The only arginine in the binding site of the DUF4242 domain-containing protein from Bdellovibrionales stands on a strand, near aromatic side chains and a helical face. A nanobody was modelled against this site. Structures and outcomes alike were computed, so every binding effect described here is a prediction.

Target sequence: MPKYVIERNIPGAGQMSETEWQQGSQKSCDVLREMGPAVQWVESYVTDDKVYCVYYAENEGLVSEHAQKAGFPADKISRVRRMIDPTTAEFNQPMGTKSQTTETQMRQ

Starting nanobody, numbered sequentially rather than by an antibody scheme: QVQLVESGGGSVQPGESLRLSCQASGRISDLVSMAWYRQAPGKQRELVARIALDGYKVYGDSAWGRFTISRDNTRNTVYLQMTSLNVEDTAVYYCNGWQWLTAPGFEFVDYWGRGTQVTVSS

Folding the sequences together gives this model.
């Protein structure tokens, strides 16, 4: 299932309380439960004035539909093409389960 | 829809106190968070104080120790008590309120008042 990153401008997001985020998270979970497995919230990162949400979704339309209905400024929606981390510097495949080939290679 | 109307602005001398009020049309308890912002001429709008529905408060650097935010859900009103005012507090003060939408991904709507002028002059 494709992964998406959504950038949303939320002025003062980094100064909002745990209770405010709990209420927002509850609304998100309730709606996603109604939408079913075609859209799955993974995690979100809150910065000073932005939230970066990570979703799995069958298509971009499922991710963008609510922003358009709510009349918000255009969100930036980016499809994830590749995940990289510090292990990428070692020329290993960083995504998914490590292969048996990788472990055999290290033993030699 | 929520409509926010500020009042209580005016001209005062340094060291004096002023209380701003923000009256909401509609239920203030539907708003997760309410805040006061201010904007002086030629400056960016800045947070003065924020209050969550549960009473959690955040103060901007310029307000800390001098200003107190409170909310009265019975009167649909948020207050900003300002003390020890100085000329740098001269600004238009704006009331702001937030509501999470019934949507995934932290969609929200916010509401802004028209502002009330506070002038501190010697």
């Amino acid at each position: 299932m494709p992964k998406y990153v959504i950038e949303r401008n939320i002025p003062g997001a980094g100064q909002m309380s745990e209770t405010e985020w709990q209420q927002g998270s509850q609304k998100s979970c309730d709606v996603l439960r109604e939408m079913g497995p075609a859209v799955q919230w993974v995690e979100s990162y809150v910065t000073d004035d932005k939230v970066y949400c990570v979703y799995y979704a069958e298509n971009e339309g499922l991710v963008s539909e609510h922003a358009q209905k709510a009349g918000f400024p255009a969100d930036k929606i980016s499809r994830v093409r590749r995940m990289i981390d510090p292990t990428t510097a070692e020329f290993n495949q960083p995504m998914g389960t490590k292969s048996q080939t990788t472990e055999t290679q290290m033993r030699q | 829809q929520v409509q926010l109307v500020e009042s209580g602005g005016g001209s005062v001398q340094p060291g004096e106190s002023l209380r701003l009020s923000c009256q909401a049309s509609g239920r203030i308890s539907d708003l997760v968070s309410m805040a006061w912002y201010r904007q002086a001429p030629g400056k960016q709008r800045e947070l003065v104080a924020r209050i969550a529905l549960d009473g959690y408060k955040v103060y901007g650097d310029s307000a800390w120790g001098r200003f107190t935010i409170s909310r009265d859900n019975t009167r649909n009103t948020v207050y900003l008590q300002m003390t020890s005012l100085n000329v740098e507090d001269t600004a238009v003060y704006y009331c702001n309120g937030w509501q999470w939408l019934t949507a995934p991904g932290f969609e929200f709507v916010d509401y802004w008042g028209r502002g009330t002028q506070v002038t501190v002059s010697s």

CDR3 supplied most of the starting interface, while CDR1 and CDR2 met the target between Gln15 and Glu20. Each round was compared with the working design, the best obtained up to that point.

## Round 1: positions 50, 106 and 107

With Arg50Lys, Phe106Ile and Glu107Ala, the nanobody was predicted to bind far less strongly. No reliable complex emerged. Phe106 had lain against target Trp21, Gly24, Ser25, Trp41 and Cys53, and Glu107 had formed a salt bridge with target Arg8, whereas Arg50 in CDR2 was marginal. Losing the ring, the charge or both may have been responsible.

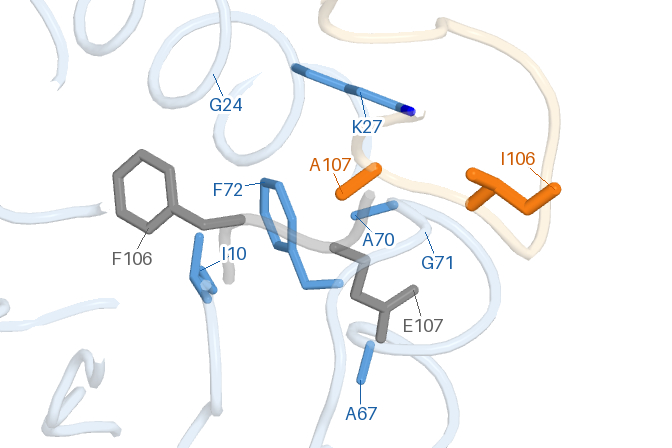
Glu107Ala and Phe106Ile near target Ile10, Gly24 and Phe72, with old side chains gray, new ones orange and target residues blue. Only one of the repeated predictions is pictured each time, with dashes for its possible hydrogen bonds; the discussion ignores those that don't recur across predictions.

## Round 2: positions 103 and 105

The Ala103Ser and Gly105Pro variant was expected to bind worse. Its placement was uncertain. Ala103 had rested on target His66, and the Gly105 backbone had hydrogen-bonded to target Arg8, Ser28 and Tyr55. Proline restricts the backbone, which this version of the loop may not have accommodated.

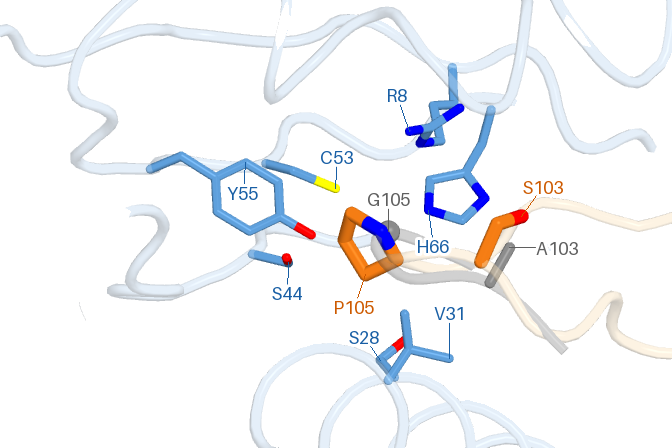
Gly105Pro and Ala103Ser near target Arg8, Ser28, Tyr55 and His66.

## Round 3: positions 102, 104 and 106

After Thr102Ile, Pro104Gln and Phe106Lys, predicted affinity fell sharply. The model found no dependable pose. Thr102 had been peripheral, but Pro104 had covered target Val31, Leu32 and His66. Glutamine there and lysine at 106 probably suited these largely nonpolar surroundings poorly.

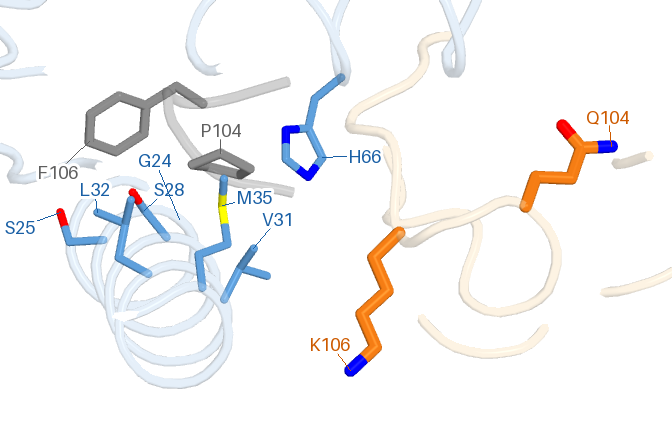
Phe106Lys and Pro104Gln, laid onto the earlier pose, near target Gly24, Val31 and Leu32.

## Round 4: positions 103 and 106

For Ala103His with Phe106His, the computed verdict was a large loss. The binding mode was unresolved. Histidine added bulk beside target His66 and brought a smaller, more polar ring to the target's tryptophans; either could have been costly.

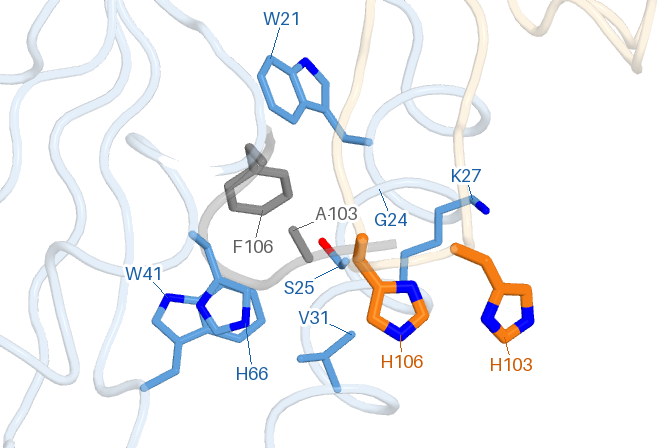
Phe106His and Ala103His, laid onto the earlier pose, near target Trp21, Trp41 and His66.

## Round 5: positions 33, 106 and 109

Modelled with Ser33Asp, Phe106Tyr and Val109Leu, the nanobody appeared a much weaker binder. It could not be placed reliably. Ser33 in CDR1 had hydrogen-bonded to target Glu20, which might repel aspartate, and the tyrosine hydroxyl may have lacked room. Val109 had only grazed target Phe72.

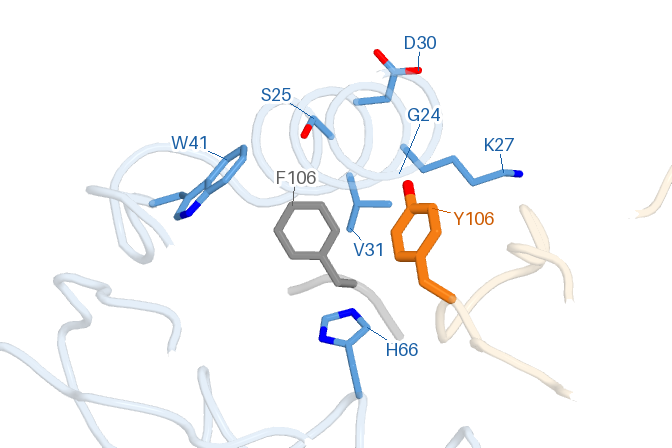
Phe106Tyr, laid onto the earlier pose, near target Gly24, Ser25 and Trp41.

## Round 6: positions 58, 101 and 105

Carrying Val58Thr, Leu101Trp and Gly105Leu, the nanobody was predicted to bind far more weakly. No trustworthy pose resulted. Val58 in CDR2 had contacted target Gln15, and Leu101 had lain on target Ala70 and Phe72. Two larger side chains may have crowded CDR3.

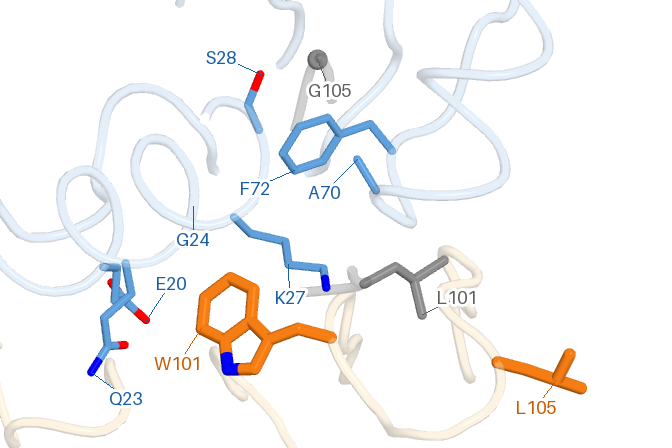
Leu101Trp and Gly105Leu near target Lys27, Ser28 and Phe72.

## Round 7: positions 102 and 110

The Thr102Pro and Asp110Glu variant was expected to bind better, and it became the working design. Neither new residue did more than brush the target, but their neighbours rearranged. Pro104 exchanged target His66 for Met35, the Phe106 backbone bonded to target Arg8, and Glu107 bonded to the target His66 backbone. Leu101 left target Phe72, and Gly105 lost target Ser28. Proline may have favored a useful loop shape, although its effect was not isolated.

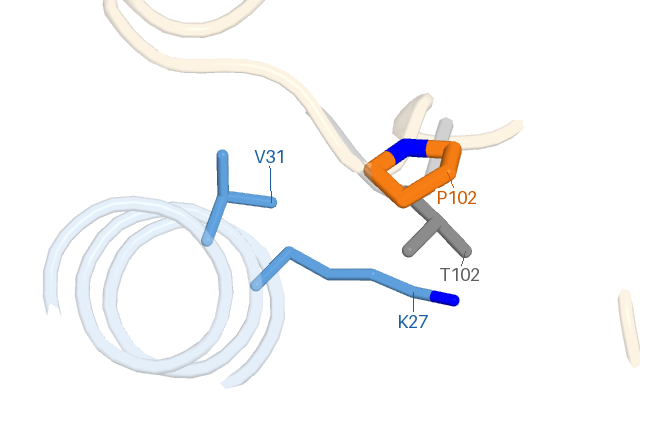
Thr102Pro near target Lys27 and Val31.

## Round 8: positions 32, 103 and 107

Following Val32Ile, Ala103Ser and Glu107Gly, predicted affinity was greatly reduced. The complex was poorly defined. Val32 in CDR1 had touched target Glu20, while Ala103 contributed little. Glycine removed the salt bridge to target Arg8, on which this version of the loop may have relied.

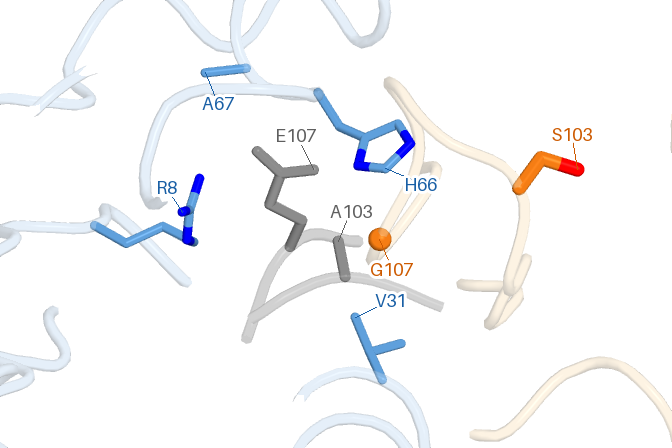
Glu107Gly and Ala103Ser, laid onto the earlier pose, near target Arg8 and His66.

## Round 9: positions 105 and 108

Gly105Gln with Phe108Tyr was computed to be a large loss. No convincing pose remained. Gly105 had held its backbone against target Arg8 and Tyr55, where a long side chain might not fit. Tyrosine added a hydroxyl to a ring that had rested on target Arg8 and Ile10.

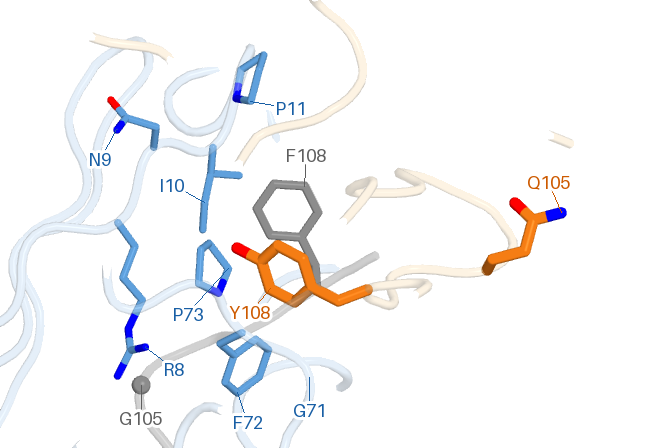
Phe108Tyr and Gly105Gln near target Arg8, Ile10 and Phe72.

## Round 10: positions 104, 107 and 108

The Pro104Phe, Glu107Leu and Phe108Met variant seemed a far weaker binder in the model. Its position was uncertain. It gave up a compact proline against target Met35 and Tyr55, the charge facing target Arg8 and the ring on target Ile10, and these costs could not be separated.

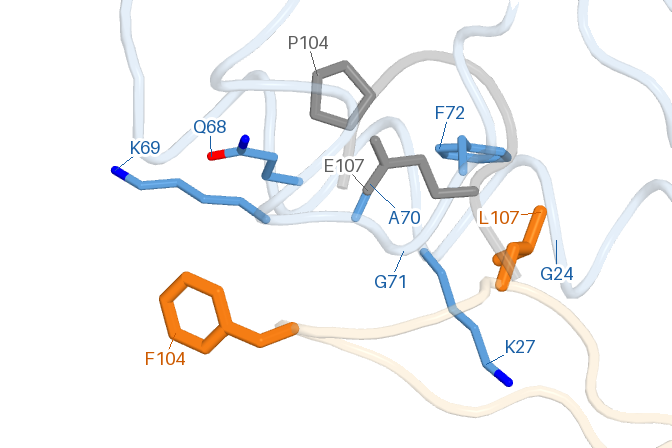
Glu107Leu and Pro104Phe near target Lys27, Ala70 and Phe72.

## Round 11: positions 32, 105 and 107

With Val32Ala, Gly105Pro and Glu107Gly, binding was predicted to be much weaker. The model settled on no reliable arrangement. Alanine offered less surface to target Glu20, and the other mutations altered two of the residues holding target Arg8, perhaps without replacing their support.

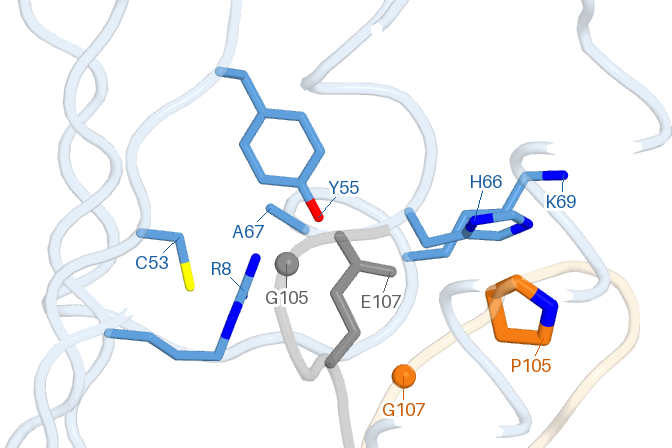
Glu107Gly and Gly105Pro, laid onto the earlier pose, near target Arg8, Cys53 and Tyr55.

## Round 12: positions 50, 101 and 108

The Arg50Lys, Leu101Ile and Phe108Leu variant was expected to bind far worse. It lacked a credible pose. Arg50 and Leu101 had made only glancing contacts, so suspicion fell on the loss of the Phe108 ring from target Arg8 and Ile10.

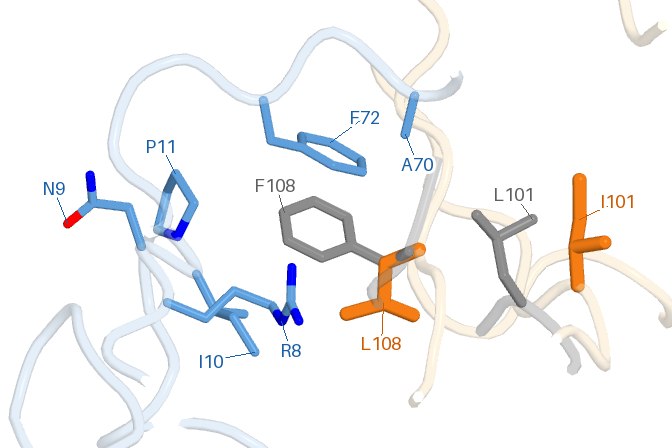
Phe108Leu and Leu101Ile, laid onto the earlier pose, near target Arg8, Ile10 and Phe72.

## Round 13: positions 101, 103 and 105

After Leu101Gly, Ala103Ser and Gly105Pro, predicted affinity improved, and all three were carried forward. Ser103 hydrogen-bonded to target Arg8 through both side chain and backbone. Pro105 kept a backbone bond to that arginine and added packing against target Trp41 and Cys53. The Pro104 backbone also engaged target Arg8, while that of Phe106 released it and Ser33 lost target Glu20.

The same serine and proline had fared worse in round 2, before Gly101, Pro102 and Glu110 were present. Gly101 scarcely met the target, but its flexibility may have let the proline-rich loop settle.

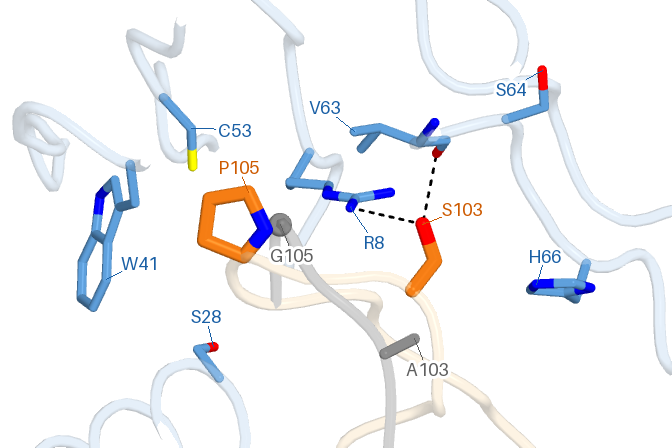
Gly105Pro and Ala103Ser near target Arg8, Trp41 and Cys53.

## Round 14: positions 32, 102 and 105

For Val32Tyr, Pro102Gln and Pro105Leu, the computed verdict was a heavy loss. No dependable complex formed. Pro102 had come to rest on target His66, and Pro105 on target Trp41 and Cys53. Replacing both probably loosened the loop, and tyrosine may have crowded target Glu20.

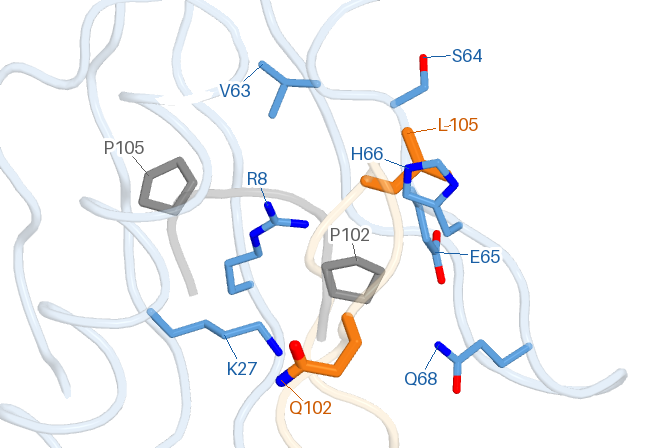
Pro105Leu and Pro102Gln, laid onto the earlier pose, near target Arg8, Ser64 and His66.

## Round 15: positions 56 and 107

Modelled with Tyr56His and Glu107Gly, the nanobody appeared a weaker binder. In CDR2, His56 kept the tyrosine's contacts with the target Gln15 backbone and Ser17, and added target Met16. Glu107, no longer paired with target Arg8, had still bonded to the target His66 backbone. Glycine lost that bond, and Arg50 and Trp100 each lost one too, possibly outweighing the new packing.

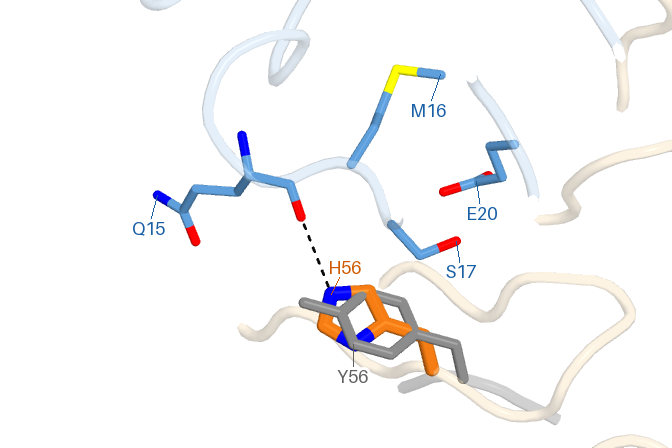
Tyr56His near target Gln15, Met16 and Ser17.

## Round 16: positions 56 and 99

With Tyr56His and Gln99Glu, the nanobody was predicted to bind about as strongly, and the working design stood. Histidine reproduced the contacts with target Gln15 and Ser17, while position 99 made no lasting contact either way. This suggested that Glu107Gly had caused the preceding loss.

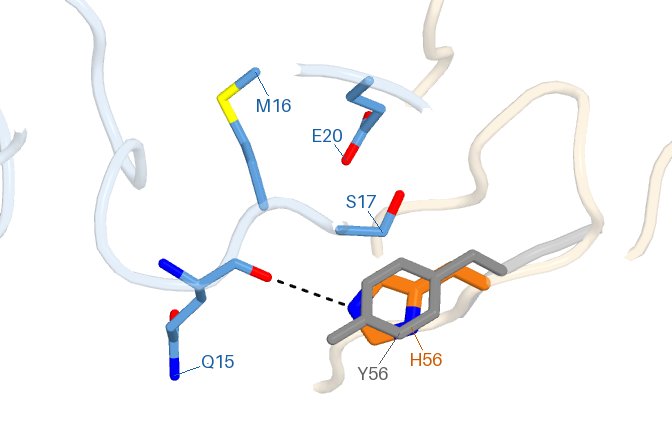
Tyr56His near target Gln15, Ser17 and Glu20.

## Round 17: positions 100 and 111

The Trp100Phe and Tyr111Phe variant was expected to bind far worse. Phe100 retained target Trp21, Gly24 and Lys27 but lost target Ile10, Met16 and Gln23. Lacking the indole NH, it also lost the hydrogen bond to the target Glu20 backbone. Tyr111 had hardly reached the target, making position 100 the likelier cause.

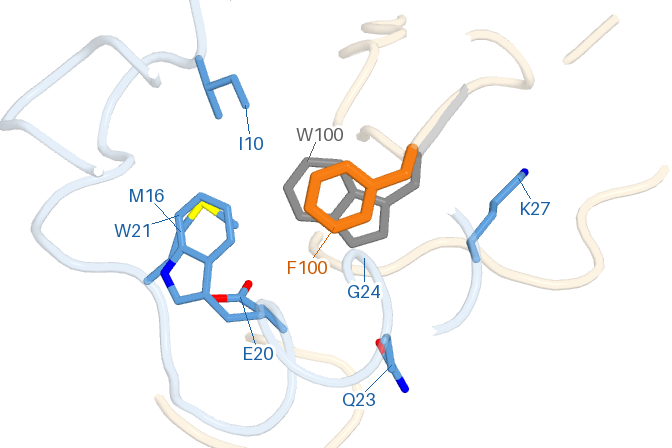
Trp100Phe near target Ile10, Met16, Glu20 and Trp21.

## Round 18: positions 56, 98 and 107

After Tyr56His, Trp98Phe and Glu107Gly, predicted affinity rose, and the variant became the working design. Only Trp98Phe distinguished it from round 15, so that mutation made the difference in this background. His56 and Gly107 behaved as before, but Phe98 lay on target Ile10, whereas the tryptophan had lain on Met16.

The smaller ring may have let the framework approach, since Tyr37 and Leu47 now met target Pro11, and Arg45 met target Ala70. The gain came despite Arg50 losing a salt bridge to target Glu20 and a bond to target Gln15.

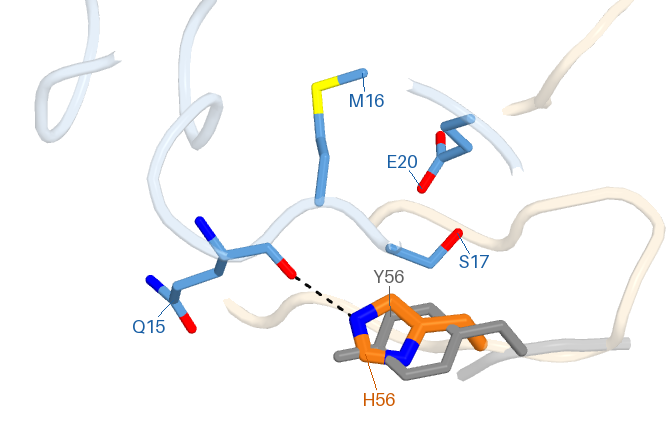
Tyr56His near target Gln15, Met16 and Ser17.

## Round 19: positions 56, 105 and 108

His56Leu, Pro105Asp and Phe108Glu together were computed to be a loss. Asp105 formed a salt bridge with target Arg8 but left target Trp41. Leu56 lost target Gln15 and Met16, and Glu108 lost target His66. The pose shifted and the three new framework contacts disappeared, which the salt bridge and fresh CDR1 contacts apparently could not offset.

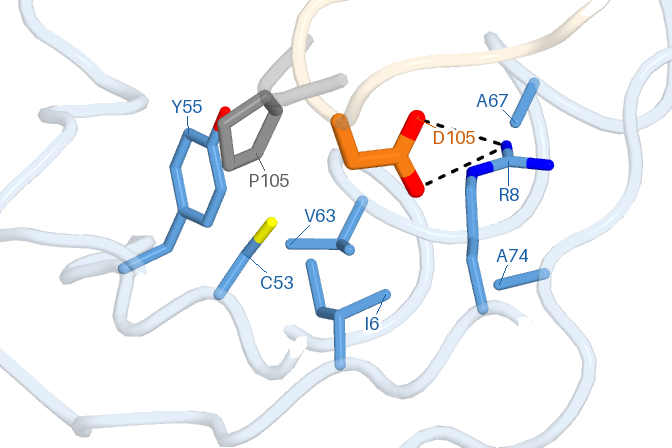
Pro105Asp near target Ile6, Arg8 and Cys53.

## What the target favored

The best design came from round 18 and was predicted, with a confidently modelled interface, to bind far better than the starting nanobody. It carried Tyr56His, Trp98Phe, Leu101Gly, Thr102Pro, Ala103Ser, Gly105Pro, Glu107Gly and Asp110Glu.

Final sequence: QVQLVESGGGSVQPGESLRLSCQASGRISDLVSMAWYRQAPGKQRELVARIALDGHKVYGDSAWGRFTISRDNTRNTVYLQMTSLNVEDTAVYYCNGFQWGPSPPFGFVEYWGRGTQVTVSS

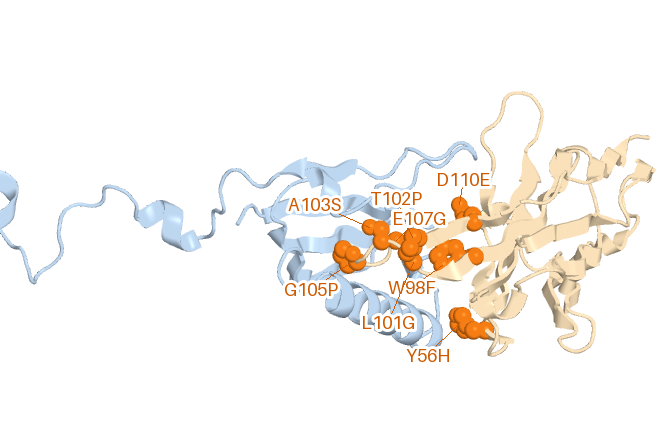
The final complex, with the target pale blue, the binder pale orange and side chains differing from the start as orange spheres.

The predictions favored an aromatic core in CDR3: Trp100 against the target helix around Glu20 to Gly24, Phe106 against target Trp21, Trp41 and Cys53, and Phe98 and Phe108 on target Ile10. Pro104 covered target Val31, Leu32 and Met35. Target Arg8 was ultimately held by the backbones of Ser103 and Pro105 rather than by an acid, a pairing favored only in the loop carrying Gly101 and Pro102. At the edge, histidine or tyrosine at 56 could bond to the target Gln15 backbone, and Phe98 accompanied framework packing on target Pro11 and Ala70.

The predictions argued against shrinking Trp100, replacing Pro104, Phe106 or Phe108, and placing leucine, glutamine or aspartate at 105. Those substitutions were all made alongside others, so each warning remained an inference.